# An antibody Fv against a Phyllobacteriaceae peptidase C39-like domain-containing protein

Target sequence (residues cited without a prefix): MRLVKQLHRHLPDQGIYGDCARTVIACLLDLDPEDVPHAHRELAAGEQQEMHDAFLLDRGILRISIPVQIAEIEKALEWGAYYAKGMPYVLAGTSRTGVNHVVIAHGREIIWDPSLTDAGIIGPCDDGLYWFELLVRPL

Starting Fv (heavy chain, HC, and light chain, LC, each numbered sequentially): VH: EVQLVESGGGLVQPGGSLRLSCAASGFTFSYAFMHWVRQAPGKGLEWVASIRLIVDETYYADSVKGRFTISADTSKNTAYLQMNSLRAEDTAVYYCARSWYVYGLEYWGQGTLVTVSS VL: DIQMTQSPSSLSASVGDRVTITCRASQSIDNFLAWYQQKPGKAPKLLIYSANRLKSGVPSRFSGSRSGTDFTLTISSLQPEDFATYYCQQDLSYPYTFGQGTKVEIK

A model of the two together, with the target as the first chain:
């Protein structure tokens, strides 16, 4: 696992779109962030997921994404620790800057935050859910 | 249970050196942010140094930069503060602390007193 | 560097009083603010992180709020164990900086 920071903050008013999602993929796959696709525009609902799922699939990798209805971050991390079975996992929620954000966790701990400010995760995403994600190779 | 135990404080002359230790337990040490915060007698809290262990990145207050070095030994679950060229204004209780997962200095040691005096 | 200006520097209050402590950042820090309690001869204890998130085990009479660069710690009904010194701290950027502290004393 290669631990890298985002190249772009999320400043859509300036045409700059934050790249935390591609950056966590790059970390988990030992890639440079610039090798993982990122859109420099506003995306339609689901478009980023489709783009990243296609990129991963070309490499024989599936992303499992599970919505989790838990209010407290500590309990979401306990849930992730139990179900990740010792693998690093992605946790999505709302950061201290108020935007949806992703971090890498292992066990009950956030081990890497790709944000330039270490904004972290303080609560569920704007849909009221945490998202728990694993990258896996099918048998 | 998380525990942090500082040691290595004492009386030292100006220009001298000390090494503080922070023995840690109850968490995955290599994932932690470890911090040193000091408090001069009767004064407020002052951040001194931090280390992000997973990438071995270090940060320092301007007042100590070039004189103090924060480090860690993950095999011993111990963080260190090497203090060189000590000055009277470095006299303080030195606390080690660990950041909470979503930020904040959640866990603190008991503190160790450093006195810099002739 | 980000300065944190805390007010008041001290206050006197009675058990049951509502206590309000303010902290102003010299620039925008979003929600990158924590509140600590310190009793004489003891290490600080985290009360509030991320401006308004209560640490587990801290009584619900403690709360935090933000308006722009102004942050407030409120104790809704002061208890005998709440007489202490309180510090705010920003953790947006290094160097991390603390307010100068607010001592809450018994009236």
């Amino acid at each position: 696992m290669r631990l890298v920071k985002q190249l772009h903050r999320h400043l859509p008013d300036q045409g700059i779109y934050g790249d935390c999602a591609r950056t966590v993929i790059a970390c988990l796959l030992d890639l440079d962030p610039e090798d993982v696709p990122h859109a420099h525009r506003e995306l339609a609902a689901g478009e980023q997921q489709e783009m990243h799922d296609a990129f991963l699939l070309d490499r024989g990798i599936l992303r499992i994404s599970i919505p989790v209805q838990i209010a407290e971050i500590e309990k979401a991390l306990e849930w992730g620790a139990y179900y990740a079975k010792g693998m690093p996992y992605v946790l999505a929620g709302t950061s201290r800057t108020g935007v949806n954000h992703v971090v890498i966790a292992h066990g009950r701990e956030i081990i890497w935050d790709p944000s330039l400010t270490d904004a972290g995760i303080i609560g569920p995403c704007d849909d009221g859910l945490y998202w728990f994600e694993l990258l896996v190779r099918p048998l | 249970e998380v525990q942090l135990v500082e040691s290595g404080g004492g009386l030292v002359q100006p220009g001298g050196s000390l090494r503080l230790s922070c023995a840690a337990s109850g968490f995955t040490f290599s994932y932690a942010f470890m911090h040193w915060v000091r408090q001069a007698p009767g004064k407020g809290l002052e951040w001194v140094a931090s280390i992000r262990l997973i990438v071995d990145e270090t940060y320092y207050a301007d007042s100590v930069k070039g004189r103090f070095t924060i480090s860690a030994d993950t095999s011993k679950n111990t963080a260190y503060l090497q203090m060189n060229s000590l000055r009277a204004e470095d006299t303080a209780v030195y606390y080690c602390a660990r950041s909470w997962y979503v930020y904040g200095l959640e866990y603190w040691g008991q503190g160790t007193l450093v006195t810099v005096s002739s | 560097d980000i300065q944190m200006t805390q007010s008041p520097s001290s206050l006197s209050a009675s058990v049951g009083d509502r206590v309000t402590i303010t902290c102003r950042a010299s620039q925008s820090i979003d929600n990158f603010l924590a509140w600590y309690q310190q009793k004489p001869g003891k290490a600080p204890k985290l009360l509030i992180y991320s401006a308004n998130r209560l640490k587990s085990g801290v009584p619900s009479r403690f709360s935090g709020s933000r308006s722009g660069t102004d942050f407030t710690l409120t104790i809704s009904s002061l208890q005998p164990e709440d007489f202490a010194t309180y510090y705010c701290q920003q953790d947006l950027s290094y160097p991390y900086t603390f307010g100068q502290g607010t001592k809450v004393e018994i009236k």

All structures and effects on binding were inferred from computational predictions, and none was measured.

## HC CDR3 and the surrounding loops

The first step, HC Y101R + LC F32I, replaced a tyrosine that grazed target residue I110 and a phenylalanine that lay against R96, T97, T117 and A119. The predictions pointed to a large loss of affinity relative to the parent, the best design so far. No reliable pose emerged, leaving the cause unclear.

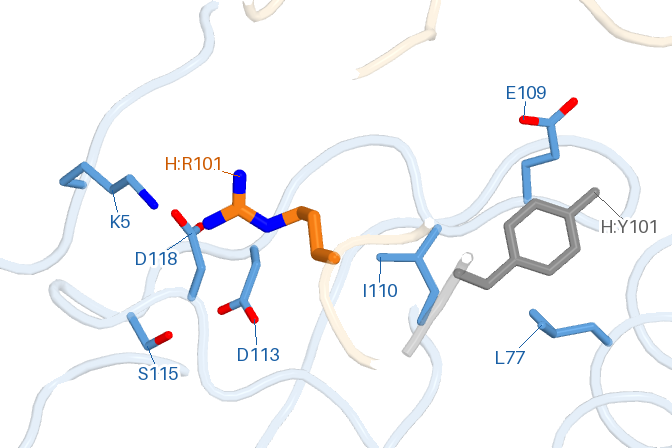
HC Y101R is overlaid on the parent's pose near E109, I110 and D118, with the old side chain gray, the new orange and target residues blue. Here and below, any dashes link polar atoms that lie close in one sampled model; the text goes by what most predictions agree on, which may be fewer bonds.

HC R98M + HC Y101T + HC Y103L altered residues whose only steady contact was that of HC Y101 with I110. For predicted binding, the combination was very harmful. The complex could not be placed reliably; perhaps these residues supported the loop's shape.

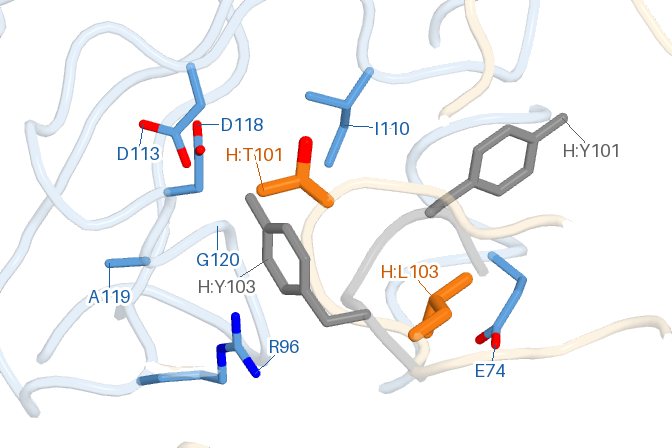
HC Y101T + HC Y103L is overlaid on the parent's pose near R96, I110 and D118.

HC I54Y + LC Y49W + LC R53Y replaced, respectively, contacts with L3, I111 and W112, a glancing touch on E74, and packing and a backbone hydrogen bond at I122. The computed verdict was detrimental. Both new LC rings met I122, but that hydrogen bond disappeared and HC Y54 lacked the W112 contact. These losses may have outweighed new hydrogen bonds from HC CDR3.

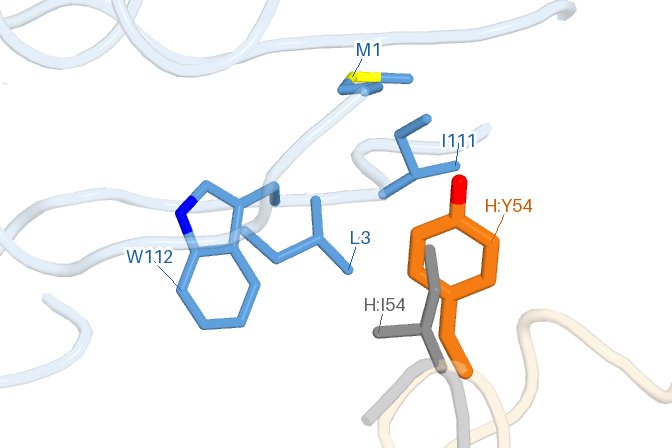
HC I54Y is shown with L3, I111 and W112.

HC Y103N + LC Y49D exchanged one tyrosine without a steady partner and another that brushed E74. Against the parent, this variant ranked higher for predicted binding and was carried forward. HC N103 hydrogen-bonded to D118, while LC D49 made no steady contact. HC W100 reached L77, and HC Y101 gained packing on I73 and a hydrogen bond to E74. Removing two bulky rings may have let the loop settle closer.

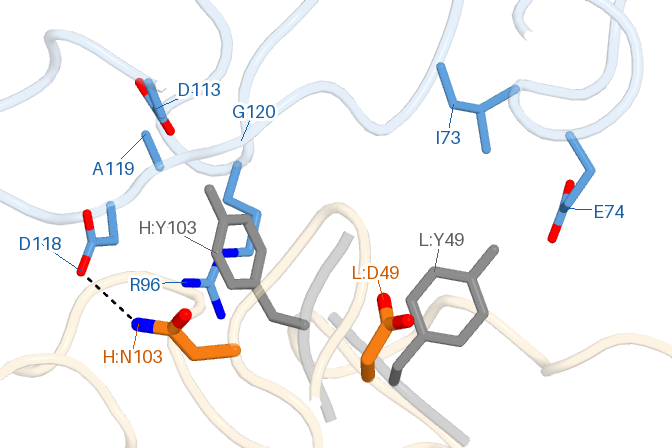
HC Y103N + LC Y49D is shown with I73, E74 and D118.

HC F27H + HC V102Y + LC L92F changed residues that respectively skimmed E109, rested on R96 and lay against T117. The predictions suggested a loss of affinity. Although HC Y102 reached I110, D113 and D118, LC F92 only grazed R9 and T117. HC R98 lost a salt bridge to E109, and HC W100 left E74 and L77 for E109, so the added tyrosine may have displaced its loop.

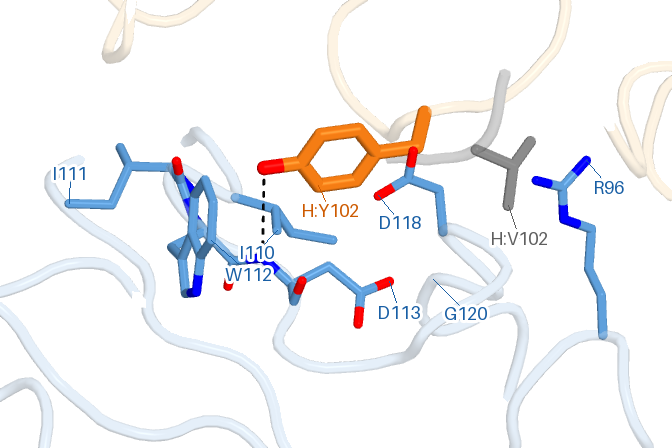
HC V102Y is shown with R96, I110, D113 and D118.

## Contacts around H106, E74 and I122

In HC Y31R + LC R53K + LC L92H + LC Y96K, the HC tyrosine had contacted H106, E109 and I111. The LC arginine had paired with E74 and rested on I122, while the other two residues met T117 and, faintly, D118. For modelled binding, the changes were harmful. HC R31 kept a hydrogen bond to H106 but lost E109, and LC K53 formed no salt bridge, suggesting that positive charge alone could not replace arginine's reach.

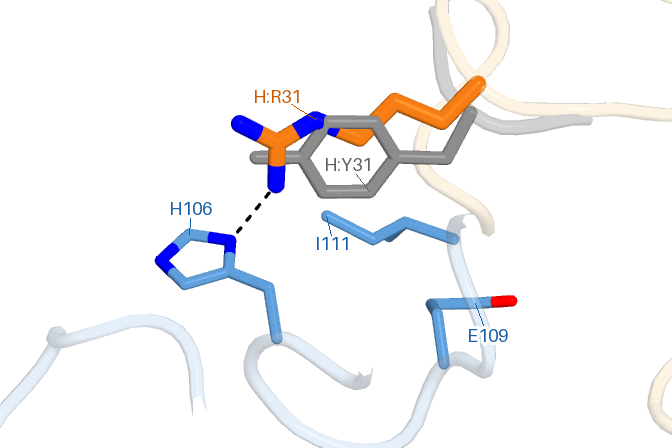
HC Y31R is shown with H106, E109 and I111.

HC F27P + HC R98L + LC R53A removed a phenylalanine bordering E109 and arginines paired with E109 and E74, respectively. The variant was computed to bind less well. None of the replacements touched the target steadily, and the loss of both salt bridges was a plausible cause.

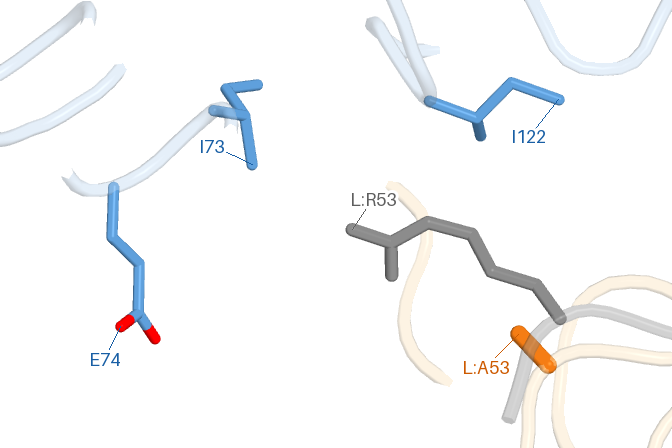
LC R53A is shown with I73, E74 and I122.

## The surface spanning R96, I110 and D118

HC R52P + HC Y101E + LC F32S replaced an arginine paired with D118, a tyrosine contacting I73, E74 and I110, and the ring covering R96, T97, T117 and A119. A large loss of affinity was predicted. No dependable pose was found, although removing two rings and a salt bridge while adding a carboxylate near E74 could account for the result.

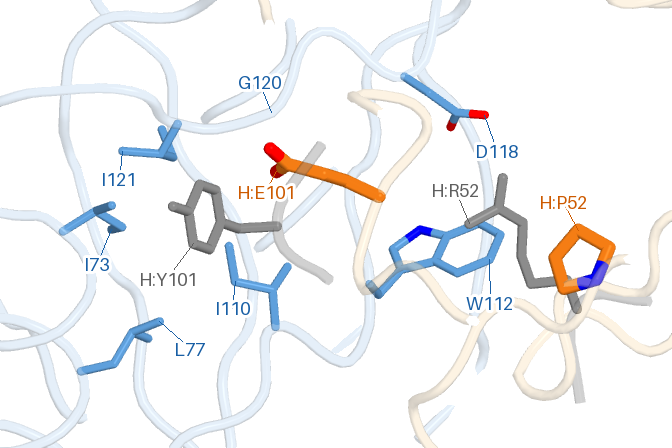
HC Y101E + HC R52P is overlaid on the parent's pose near I73, I110, W112 and D118.

HC V55T + HC Y101I + HC V102P + LC N31A altered the same tyrosine, a valine on L3 and W112, a valine on R96, and an asparagine hydrogen-bonded to the R96 backbone. For predicted binding the set was beneficial, and it became the parent. HC I101 lay against I110 and D118, HC T55 and HC P102 kept their predecessors' partners, and LC A31 packed against R96 with a backbone-to-backbone hydrogen bond. Proline may have stiffened the loop, but no change was tested alone.

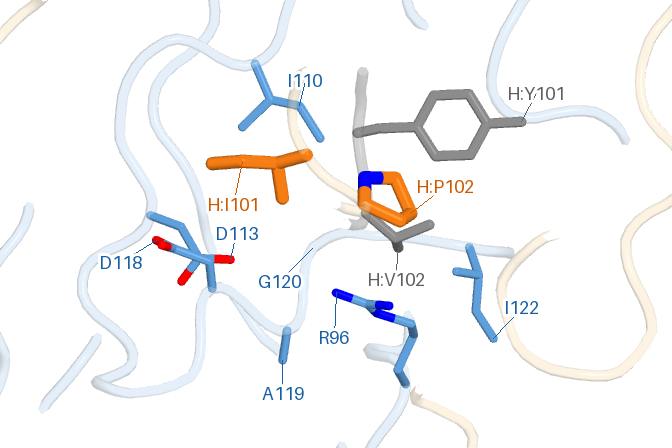
HC Y101I + HC V102P is shown with R96, I110 and D118.

HC N103Y + LC F32L replaced an asparagine that now only brushed R96 and D118, along with the ring spanning R96, T97, T117 and A119. The variant ranked far below its parent for predicted binding. HC Y103 gained contacts from G120 to I122, but LC L32 retained only R96, suggesting that leucine could not cover the same surface as a flat ring.

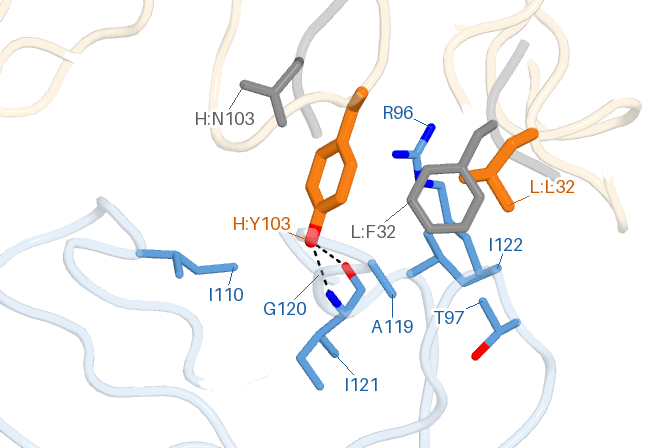
LC F32L + HC N103Y is shown with R96, T97, A119 and I122.

HC W100R + HC N103F + LC L92Y changed a tryptophan on E109, the same lightly engaged asparagine and a leucine on T117. The computed verdict was beneficial, and all three changes were kept. HC R100 lay against E109, HC F103 grazed R96 and LC Y92 rested on T117. Arginine may have suited its acidic neighbour, but these nearly unchanged contacts did not explain the gain.

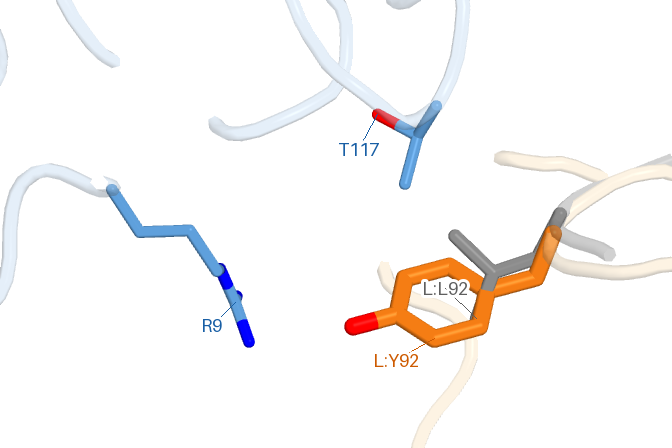
LC L92Y is shown with R9 and T117.

## The LC loops and adjoining HC contacts

HC Y31L + HC I101M + LC S50Y + LC R53L altered a tyrosine on H106 and I111, an isoleucine on I110, D113 and D118, a serine on R96, and the arginine spanning E74 and I122. The predictions indicated much weaker affinity. Without a trustworthy pose, lost polar bonds could not be distinguished from crowding near R96.

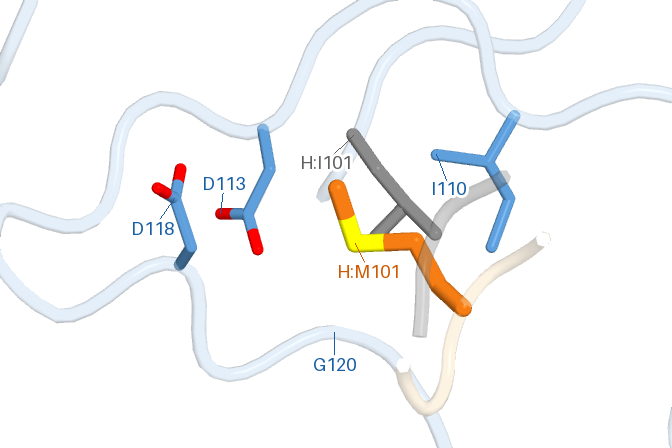
HC I101M is shown with I110, D113 and D118.

The step LC R53P + LC D91G + LC Y92F replaced the salt-bridge partners of E74 and R96 and the tyrosine on T117. For modelled binding, it was severely harmful. The pose was unresolved; the loss of both charge pairs, or backbone disturbance by proline and glycine, may have been responsible.

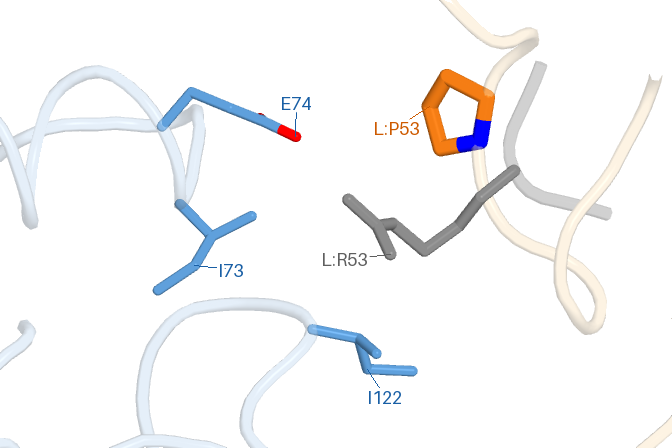
LC R53P is overlaid on the parent's pose near I73, E74 and I122.

HC R100Q + LC S50D changed residues resting on E109 and R96, respectively. The computed effect was strongly detrimental. LC D50 formed a salt bridge with R96 and touched I122, but LC R53 lost its I122 contact and HC Q100 only skimmed E109. The new charge pair apparently did not repay the disturbed packing.

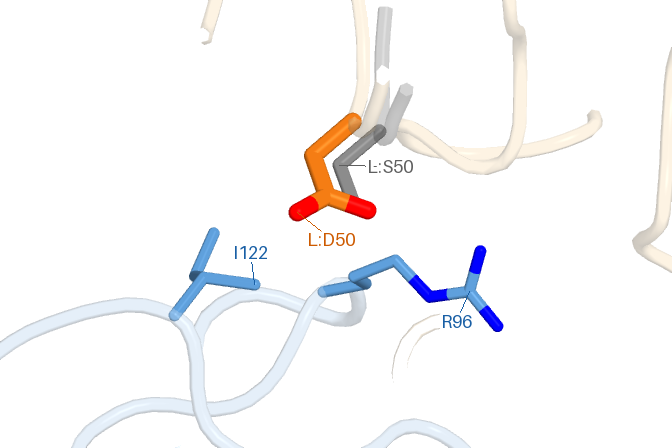
LC S50D is shown with R96 and I122.

HC P102A + HC F103V + LC F32L + LC Y92F altered two HC residues at R96, the broadly engaged LC phenylalanine and the tyrosine on T117. Compared with the parent, the variant ranked lower for predicted binding. LC L32 kept R96 and T117 but lost T97 and A119, while HC R100 left E109 and LC A31 left R96. Sparser packing was the likely cost.

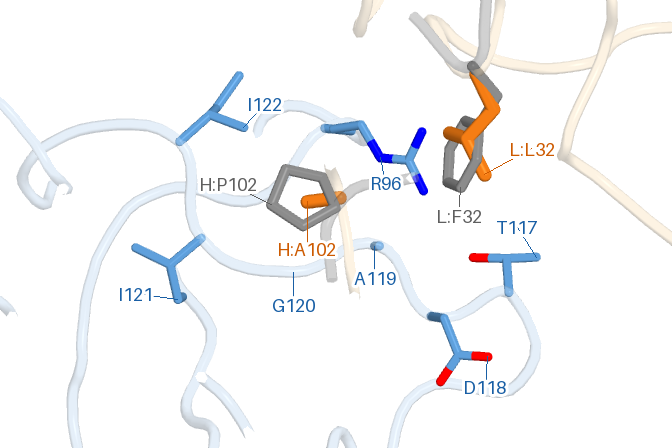
LC F32L + HC P102A is shown with R96, T117 and A119.

## The interface as a whole

The best design, predicted to bind far better than the starting Fv, carried HC V55T + HC W100R + HC Y101I + HC V102P + HC Y103F + LC N31A + LC Y49D + LC L92Y.

Its sequence was: VH: EVQLVESGGGLVQPGGSLRLSCAASGFTFSYAFMHWVRQAPGKGLEWVASIRLITDETYYADSVKGRFTISADTSKNTAYLQMNSLRAEDTAVYYCARSRIPFGLEYWGQGTLVTVSS VL: DIQMTQSPSSLSASVGDRVTITCRASQSIDAFLAWYQQKPGKAPKLLIDSANRLKSGVPSRFSGSRSGTDFTLTISSLQPEDFATYYCQQDYSYPYTFGQGTKVEIK

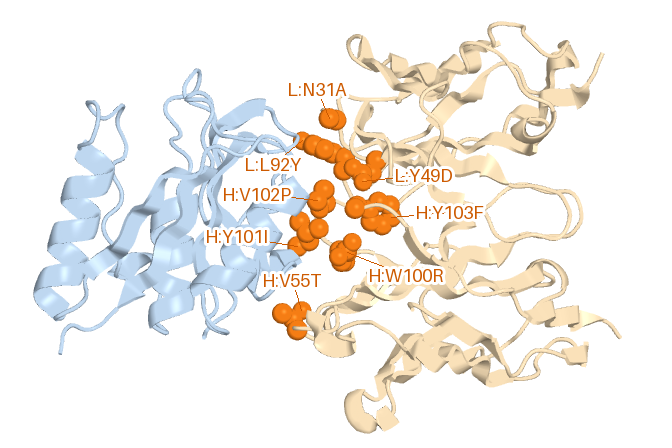
The whole complex is shown with the target pale blue, the binder pale orange and side chains differing from the start as orange spheres.

The predictions favored enclosing R96 with an aromatic LC F32, an acidic LC D91 and compact residues at LC 31, LC 50 and HC 102, with LC Y92 on T117 nearby. They also favored arginines facing target acids: LC R53 at E74 and I122, HC R52 at D118, and HC R100 at E109. Branched side chains completed the packing, with HC I101 on I110 and HC I54 and HC T55 on L3 and W112, while HC Y31 hydrogen-bonded to H106.

Because changes always came in groups, these preferences remained inferences. The clearest things to avoid were replacing LC F32 or LC R53, since every variant that did so was predicted to bind worse, and adding contacts at the expense of established packing or salt bridges.